Minibinder variants against the Campylobacter copper chaperone PCu(A)C

The binder covered a surface of Campylobacter PCu(A)C made of β-strands and neighbouring loops, where methionines and histidines lay among other nonpolar and charged side chains. It was a 63-residue minibinder that met this surface with two helices joined by a loop. All structures and binding outcomes described here were computed, not measured in a laboratory.

Target sequence: MKKFVLSIVSIAAVFGADVEIDGAYARASIPNVPSSAAFFVIKNNSDKDIAITSANSDIAEKNELHTHIKENKMMKMMKIEKLVVPAKSSLELKSGSDHIMLMGLKKELKVGDEINLELSFSDGDKKSIKVPVKDLASTMHKCSTNALANHN

Starting binder sequence: SAAEQLRTIAKGAENVFKKMRKVEREARENGMSEEDAKDALKYLMEMLEYLKEMAEQVIRDAQ

Backbone model:
């Protein structure tokens, strides 16, 4: 019975993944540009830092973790080896910051398509998510409508 | 082939600029927050950076 109680690891296994992924989407590709990007919010509910160490999708020949850094007032895109989500915190992937780059697309990504993305984590865990493809315009927050401008 | 790659890059660049003009038109006609316009430009710039990397690779491979 003490070995059963000492199996606290079993309780953690029943809890499952300590991360939550929400709001995932990929952008529709631009014709003749064989690349796109995927975005989501990831929340780390554990008391340890967790990192995404790789991403994979069968729709692209290569999938990389990317970020942008400021260097002498210029934004520079660079490949990184991991995306760290600190303990008890969230990371939002977005353009001009941390994101997953889909490279060498095997076909054009169109609005309404859905891709599968497998994330690998620093603890050896993997998580597969379904990622809808959205247009650039559909992800924008509009400020106002022309109806207001036309109302006299 | 290198010629085929250059053609793809050129068409890709043309289509990125077409998308920029479309986004500018939608912003002007339908309103767009400063933050949304900035986000759209960042994404389009990332796509141009990808095309640049492709072109650089073609140049390296030709040497």
């Amino acid at each position: 019975m003490k070995k059963f109680v000492l199996s606290i690891v079993s309780i953690a296994a029943v809890f499952g993944a300590d991360v939550e992924i929400d709001g995932a989407y990929a952008r529709a590709s631009i014709p003749n540009v064989p690349s796109s990007a995927a975005f989501f919010v990831i929340k780390n509910n554990s008391d340890k830092d967790i990192a995404i160490t790789s991403a994979n999708s069968d729709i692209a020949e290569k999938n990389e973790l990317h970020t942008h850094i400021k260097e002498n007032k210029m934004m520079k895109m660079m490949k990184i080896e991991k995306l760290v989500v600190p303990a008890k915190s969230s990371l939002e992937l977005k353009s001009g910051s941390d994101h997953i780059m889909l490279m060498g697309l095997k076909k054009e990504l169109k609005v309404g398509d859905e891709i599968n993305l497998e994330l690998s984590f620093s603890d050896g865990d993997k998580k597969s998510i379904k990622v809808p493809v959205k247009d650039l315009a559909s992800t924008m927050h509009k400020c106002s409508t022309n109806a207001l401008a036309n109302h006299n | 082939s290198a010629a085929e790659q250059l053609r793809t890059i050129a068409k890709g660049a043309e289509n990125v600029f077409k998308k920029m003009r479309k986004v500018e038109r939608e912003a002007r006609e339908n309103g767009m927050s400063e933050e949304d316009a900035k986000d759209a430009l960042k994404y389009l710039m990332e796509m141009l950076e990808y095309l640049k990397e492709m072109a650089e690779q073609v140049i390296r491979d030709a040497q």

Each candidate was made from the incumbent, the best design up to that point, and compared with it. Residues belong to the binder unless identified as the target's.

1. Entry for Gly12→Ser: relative to the incumbent, predicted binding deteriorated. In helix 1, Gly12 had only grazed the target's Pro31, Asn32 and Val33. Serine pressed against the latter two and hydrogen-bonded to the backbone of target Asn32, but Leu51 lost target Val33, and Asp36 lost its bond to the backbone of target His141. Even a small side chain may have disturbed the seating of the helix against this loop.

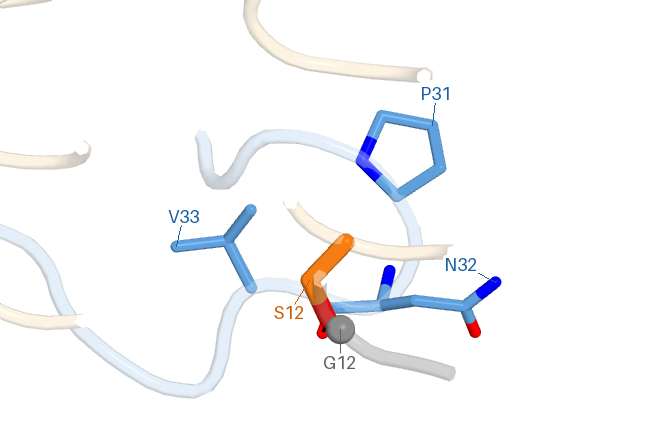
Gly12→Ser beside target Pro31, Asn32 and Val33, with the old residue gray, the new one orange and the target's residues blue. Dashes in these pictures mark polar contacts in a single prediction; the discussion ignores those that don't recur across predictions.

2. Outcome of Lys11→Gln: the predicted stability of the complex was essentially unchanged. Glutamine rested against target Asn32 from helix 1, just as lysine had. The contact therefore seemed not to need a positive charge. The incumbent kept Lys11.

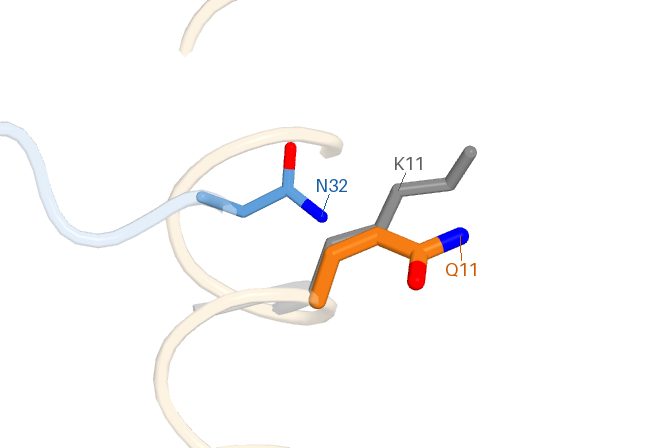
Lys11→Gln next to the target's Asn32.

3. The binder with Tyr43→Gln roughly matched the incumbent in predicted binding. The helix 2 tyrosine had lain against target Arg27 and hydrogen-bonded to target Ser36, whereas glutamine touched the target's Arg27, Phe39, Ser95 and Leu136. Among other shifts, Asp39 gained a hydrogen bond to target Ser95, and Glu46 traded its bond to target His68 for a salt bridge with target Arg27. Gains and losses apparently balanced, and Tyr43 stayed.

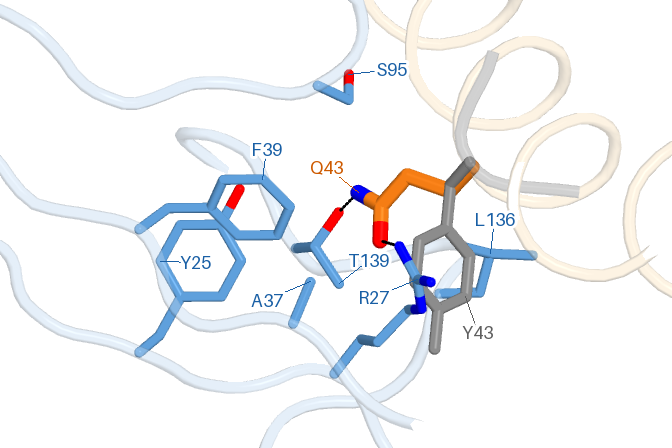
Tyr43→Gln among target residues including Arg27, Phe39, Ser95 and Leu136.

4. In the Gly12→Thr variant, predicted recognition of the target was far poorer. Glycine had sat lightly against the target loop from Pro31 to Val33, but the variant could not be placed reliably, so its contacts were unknown. Together with the serine result, this suggested a tight space in which a β-branched side chain was even harder to accommodate.

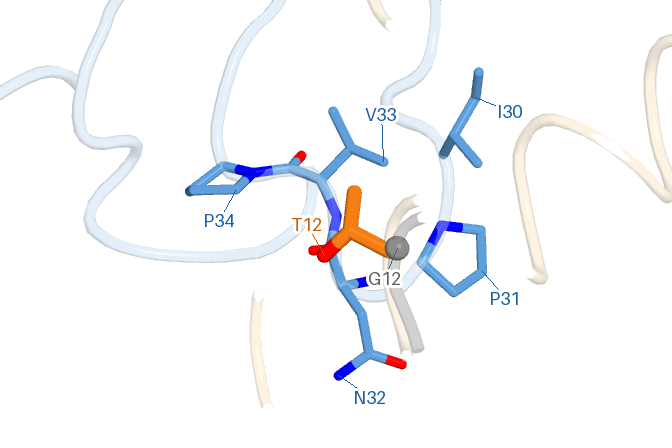
Gly12→Thr laid onto the earlier design's pose, with target residues Ile30 through Pro34.

5. Predicted engagement of the target by the Lys42→Val variant waned. Lysine had reached from helix 2 to the target's Ser95 and Gly96, while valine only brushed these and target His68. Tyr43 picked up target Ile30 and Leu136 but lost its hydrogen bond to target Ser36, and Met47 left target Met101. Valine was probably too short for the gap, and it also suits a helix less well than lysine.

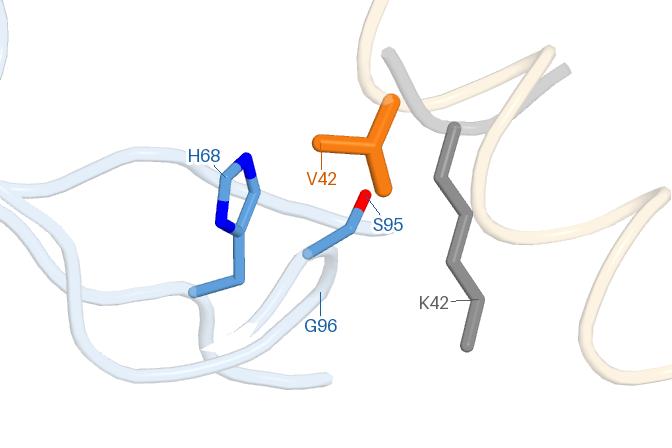
Lys42→Val with the target's His68, Ser95 and Gly96.

6. Entry for Asp39→Glu + Tyr43→Arg + Leu51→Val: relative to the incumbent, predicted binding deteriorated sharply. All three lay in helix 2, where Asp39 had skimmed target Ser95, Tyr43 had engaged target Arg27 and Ser36, and Leu51 had covered target Val33. No dependable arrangement of the complex emerged. Arg43 might have been repelled by target Arg27, but the loss could not be assigned to any single edit.

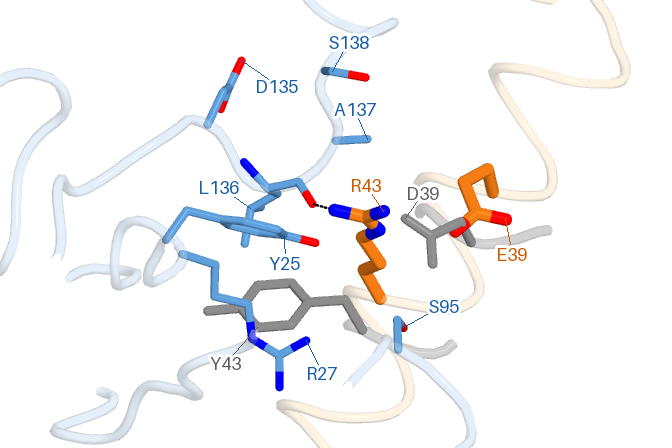
Tyr43→Arg and Asp39→Glu with target residues including Tyr25, Arg27, Ser95 and Leu136.

7. Outcome of Asp36→Tyr: the modelled complex was destabilized. Early in helix 2, aspartate had contacted the target's Met140 and His141 and hydrogen-bonded to the latter's backbone. Tyrosine lay against target Ala137 and Met140 without that bond. Asp39 and Tyr43 gained contacts, but Met32 lost target Met140 and Met47 lost target Met101. The bulky ring may have displaced more useful interactions than it supplied.

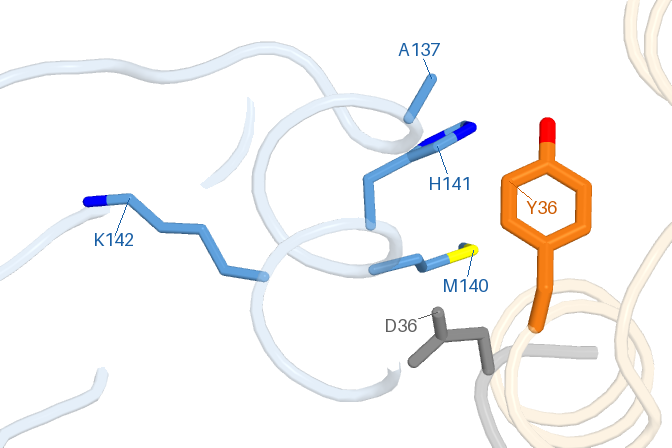
Asp36→Tyr near target Ala137, Met140, His141 and Lys142.

8. The binder with Met54→Arg was predicted to outbind the incumbent, and replaced it. Late in helix 2, methionine had leaned on target Pro34, whereas arginine had no lasting contact with the target. Elsewhere, Tyr50 gained a hydrogen bond to the backbone of target Pro34 and Thr8 met target Asn32, although Asp36 lost its bond to target His141. The benefit appeared indirect, perhaps because a side chain at ease in water let its neighbours settle against the loop.

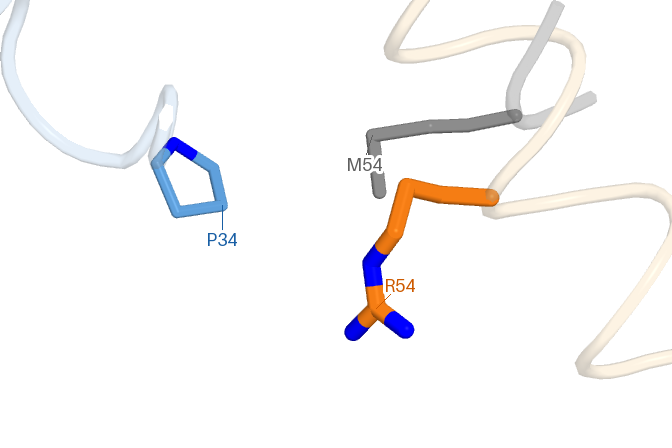
Met54→Arg and the target's Pro34.

9. In the Lys22→Arg variant, predicted recognition of the target was intact, at about the incumbent's level. Lys22 in helix 1 had rested on target Met140, while arginine made only glancing contact with target Leu148 and His151. The edit preserved the positive charge, and the change of partners seemed to matter little. It was not kept from this candidate.

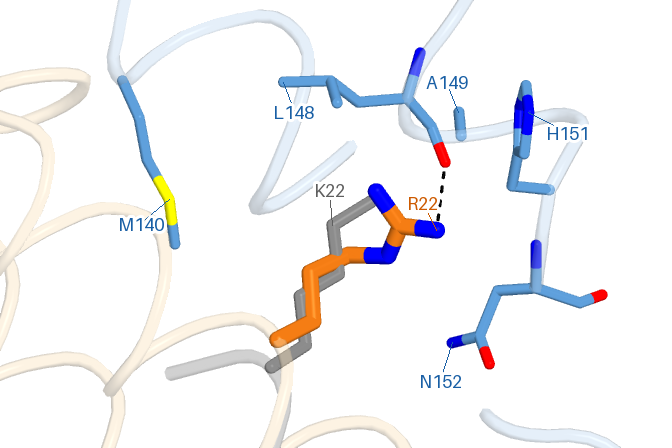
Lys22→Arg with target residues including Met140, Leu148 and His151.

10. Predicted engagement of the target by the Val23→Phe variant waned greatly. Valine in helix 1 had made no persistent target contact, and phenylalanine reached the target's Leu136 and Ala137. Asn15 and Asp36 also gained contacts, while Thr8 lost target Asn32. These changes did not explain so large a drop, though the ring may have strained the packing of the helices.

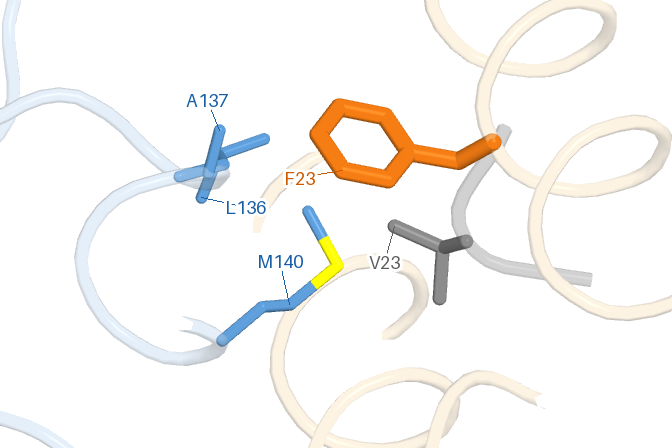
Val23→Phe beside target Leu136, Ala137 and Met140.

11. Entry for Gly12→Ala + Gly31→Leu + Glu46→Tyr: relative to the incumbent, computed binding deteriorated severely. Ala12 pressed on target Asn32 and Val33, and Leu31, in the connecting loop, lost glycine's faint contact with target Thr139. In helix 2, Glu46 had touched target His68 and Met77 and hydrogen-bonded to target His99; tyrosine instead met target His66, Met77 and Met101. Tyr50 lost its backbone bond to target Pro34. Crowding at position 12 would fit the earlier candidates, but the three effects were not separable.

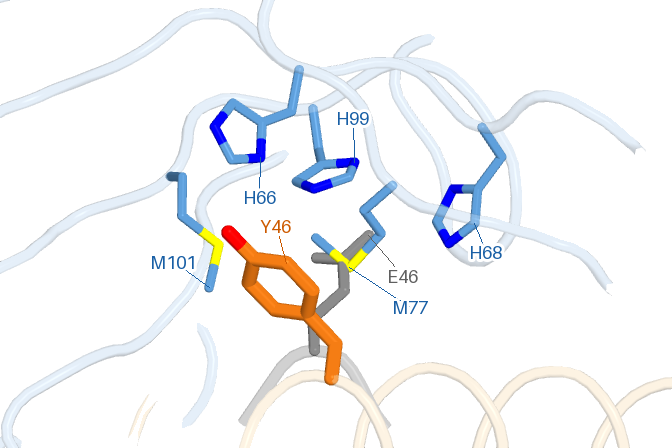
Glu46→Tyr among the target's His66, His68, Met77, His99 and Met101.

12. Outcome of Val16→Thr: the modelled complex remained about as stable as before. Threonine, similar in shape to valine, preserved the contact from helix 1 to target Ile30. Asn15 gained a hydrogen bond to target Asn32 as Thr8 drew away from it. Shape seemed to count for more than polarity here, and the incumbent kept Val16.

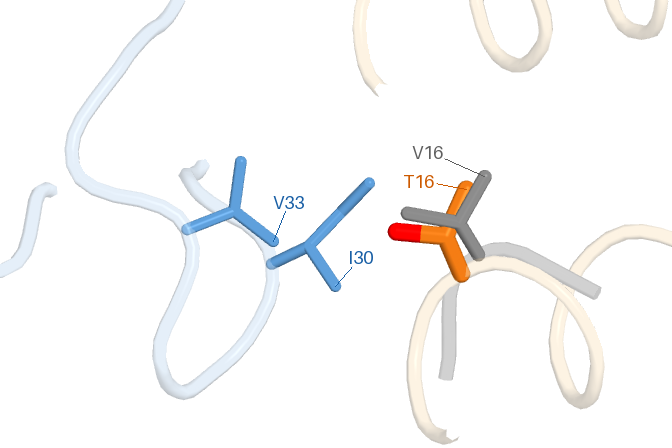
Val16→Thr with target Ile30 and Val33.

13. The binder with Thr8→Ser + Lys19→Gln + Lys22→Arg was predicted to outbind the incumbent, and all three helix 1 edits were carried forward. Ser8 hydrogen-bonded to target Asn32, which threonine had simply touched. Gln19 settled against target Ile30, which lysine had scarcely reached. Position 22 exchanged contact with target Met140 for a salt bridge to target Asp135, and Val23 met target Leu136. Arg22 alone had been neutral and had formed no such bridge, so the gain probably required at least one of its companions.

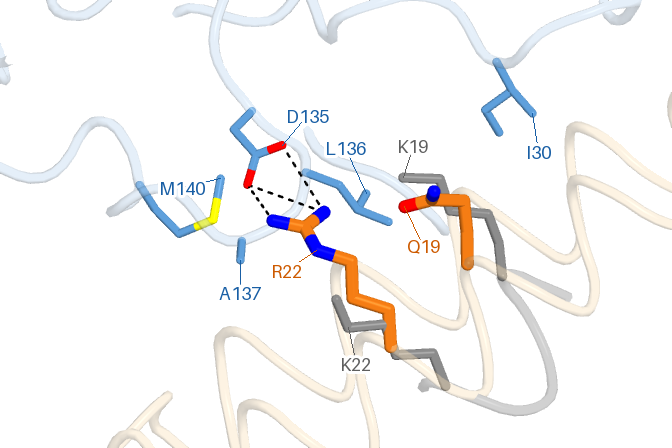
Lys19→Gln and Lys22→Arg near target residues including Ile30, Asp135, Leu136 and Met140.

14. In the Glu46→Met variant, predicted recognition of the target was better, making it the incumbent. Glutamate had hydrogen-bonded to the target's His68, His99 and Gly96 backbone. Methionine gave up those bonds and nestled among the target's His68, Met77, Ser95 and His99, while Lys42 gained contact with target Gly96. Burying a carboxylate costs it its water, so a flexible, uncharged side chain plausibly filled this site at a lower price.

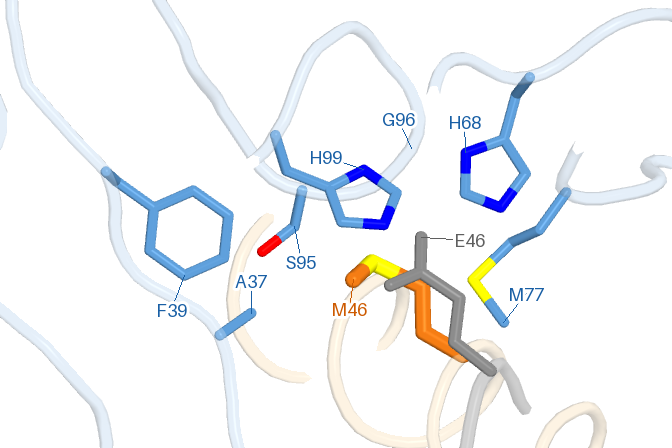
Glu46→Met amid target residues including His68, Met77, Ser95 and His99.

15. Predicted engagement of the target by the Asn15→Tyr + Glu26→Lys + Asp39→Leu variant waned steeply. In helix 1, Tyr15 lay over target Ile30 and Pro31 without asparagine's hydrogen bond to the proline backbone, and Lys26 firmed up a marginal contact with target Ala137. Leu39 gave up aspartate's salt bridge with target Arg27. The binder shifted on the target, and Lys11, Val23 and Lys42 lost contacts while others formed. The missing polar interactions may have helped hold it in register, though no edit was tested alone.

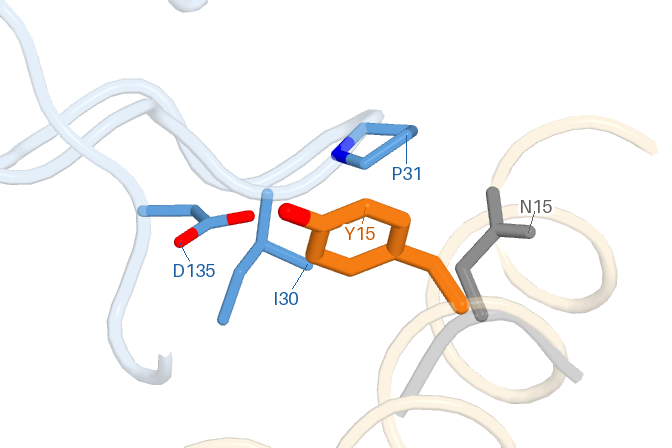
Asn15→Tyr with target Ile30, Pro31 and Asp135, the old binder laid onto the new pose.

16. Entry for Lys11→Met + Leu44→Glu + Met46→Gln: relative to the incumbent, predicted binding deteriorated. Met11 kept lysine's contact with target Asn32. In helix 2, Glu44 abandoned leucine's packing against target Leu136 and paired with target Arg27, while Asp39 lost that salt bridge and Ala40 also left target Leu136. Gln46 kept most of methionine's neighbours and hydrogen-bonded to the target's His99 and Gly96 backbone. Ser8 lost its bond to target Asn32. The new polar interactions apparently did not repay these losses, but each edit's share was unknown.

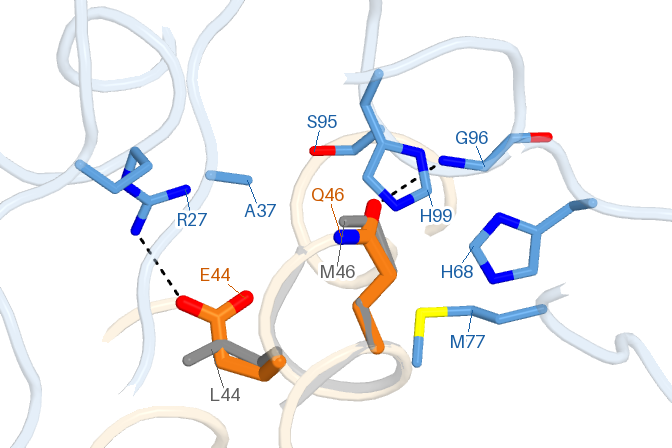
Met46→Gln and Leu44→Glu with target residues including Arg27, His68, Gly96 and His99.

The best design overall was candidate 14, which differed from the start by Thr8→Ser + Lys19→Gln + Lys22→Arg + Glu46→Met + Met54→Arg. It was predicted to bind far better than the starting binder, and its interface was modelled with confidence.

Final binder sequence: SAAEQLRSIAKGAENVFKQMRRVEREARENGMSEEDAKDALKYLMMMLEYLKERAEQVIRDAQ

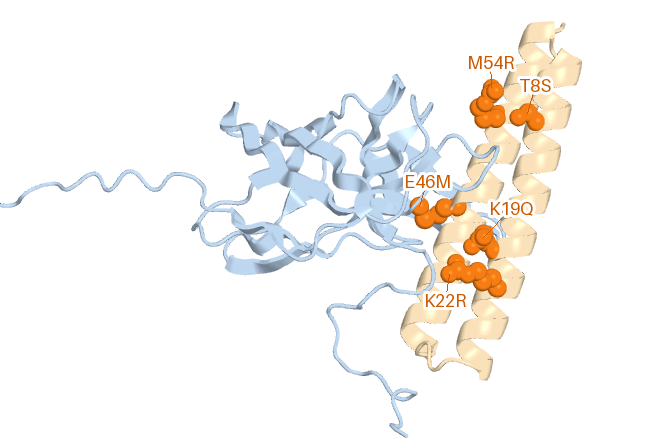
The whole final complex, with the target pale blue, the binder pale orange and the side chains that differ from the start as orange spheres.

The predictions favored a largely nonpolar face on helix 2. Methionine at 46 suited the site around target His68, Met77 and His99 better than glutamate did. Met47, Tyr50 and Leu51 together covered the target's Val33 to Ser35, Met101 and Met103, while Ala40, Tyr43 and Leu44 joined Val23 around target Leu136. Polar side chains bordered this face: Asp39 paired with target Arg27, and the long Lys42 reached target Ser95 and Gly96. Arginine was preferred to methionine at 54, despite having no steady partner.

On helix 1, the favored design had glycine at 12, hydrogen bonds from Ser8 and Asn15 to the target's Asn32 and Pro31, Gln19 against target Ile30, and Arg22 opposite target Asp135. Glutamine at 11 or 43 and threonine at 16 were tolerated. The predictions argued against added bulk at 12, phenylalanine at 23, tyrosine at 36 and a short, branched residue at 42. With less certainty, since the evidence came from combined edits, they also disfavored new charges at 43 or 44 and the loss of the polar side chains at 15 and 39.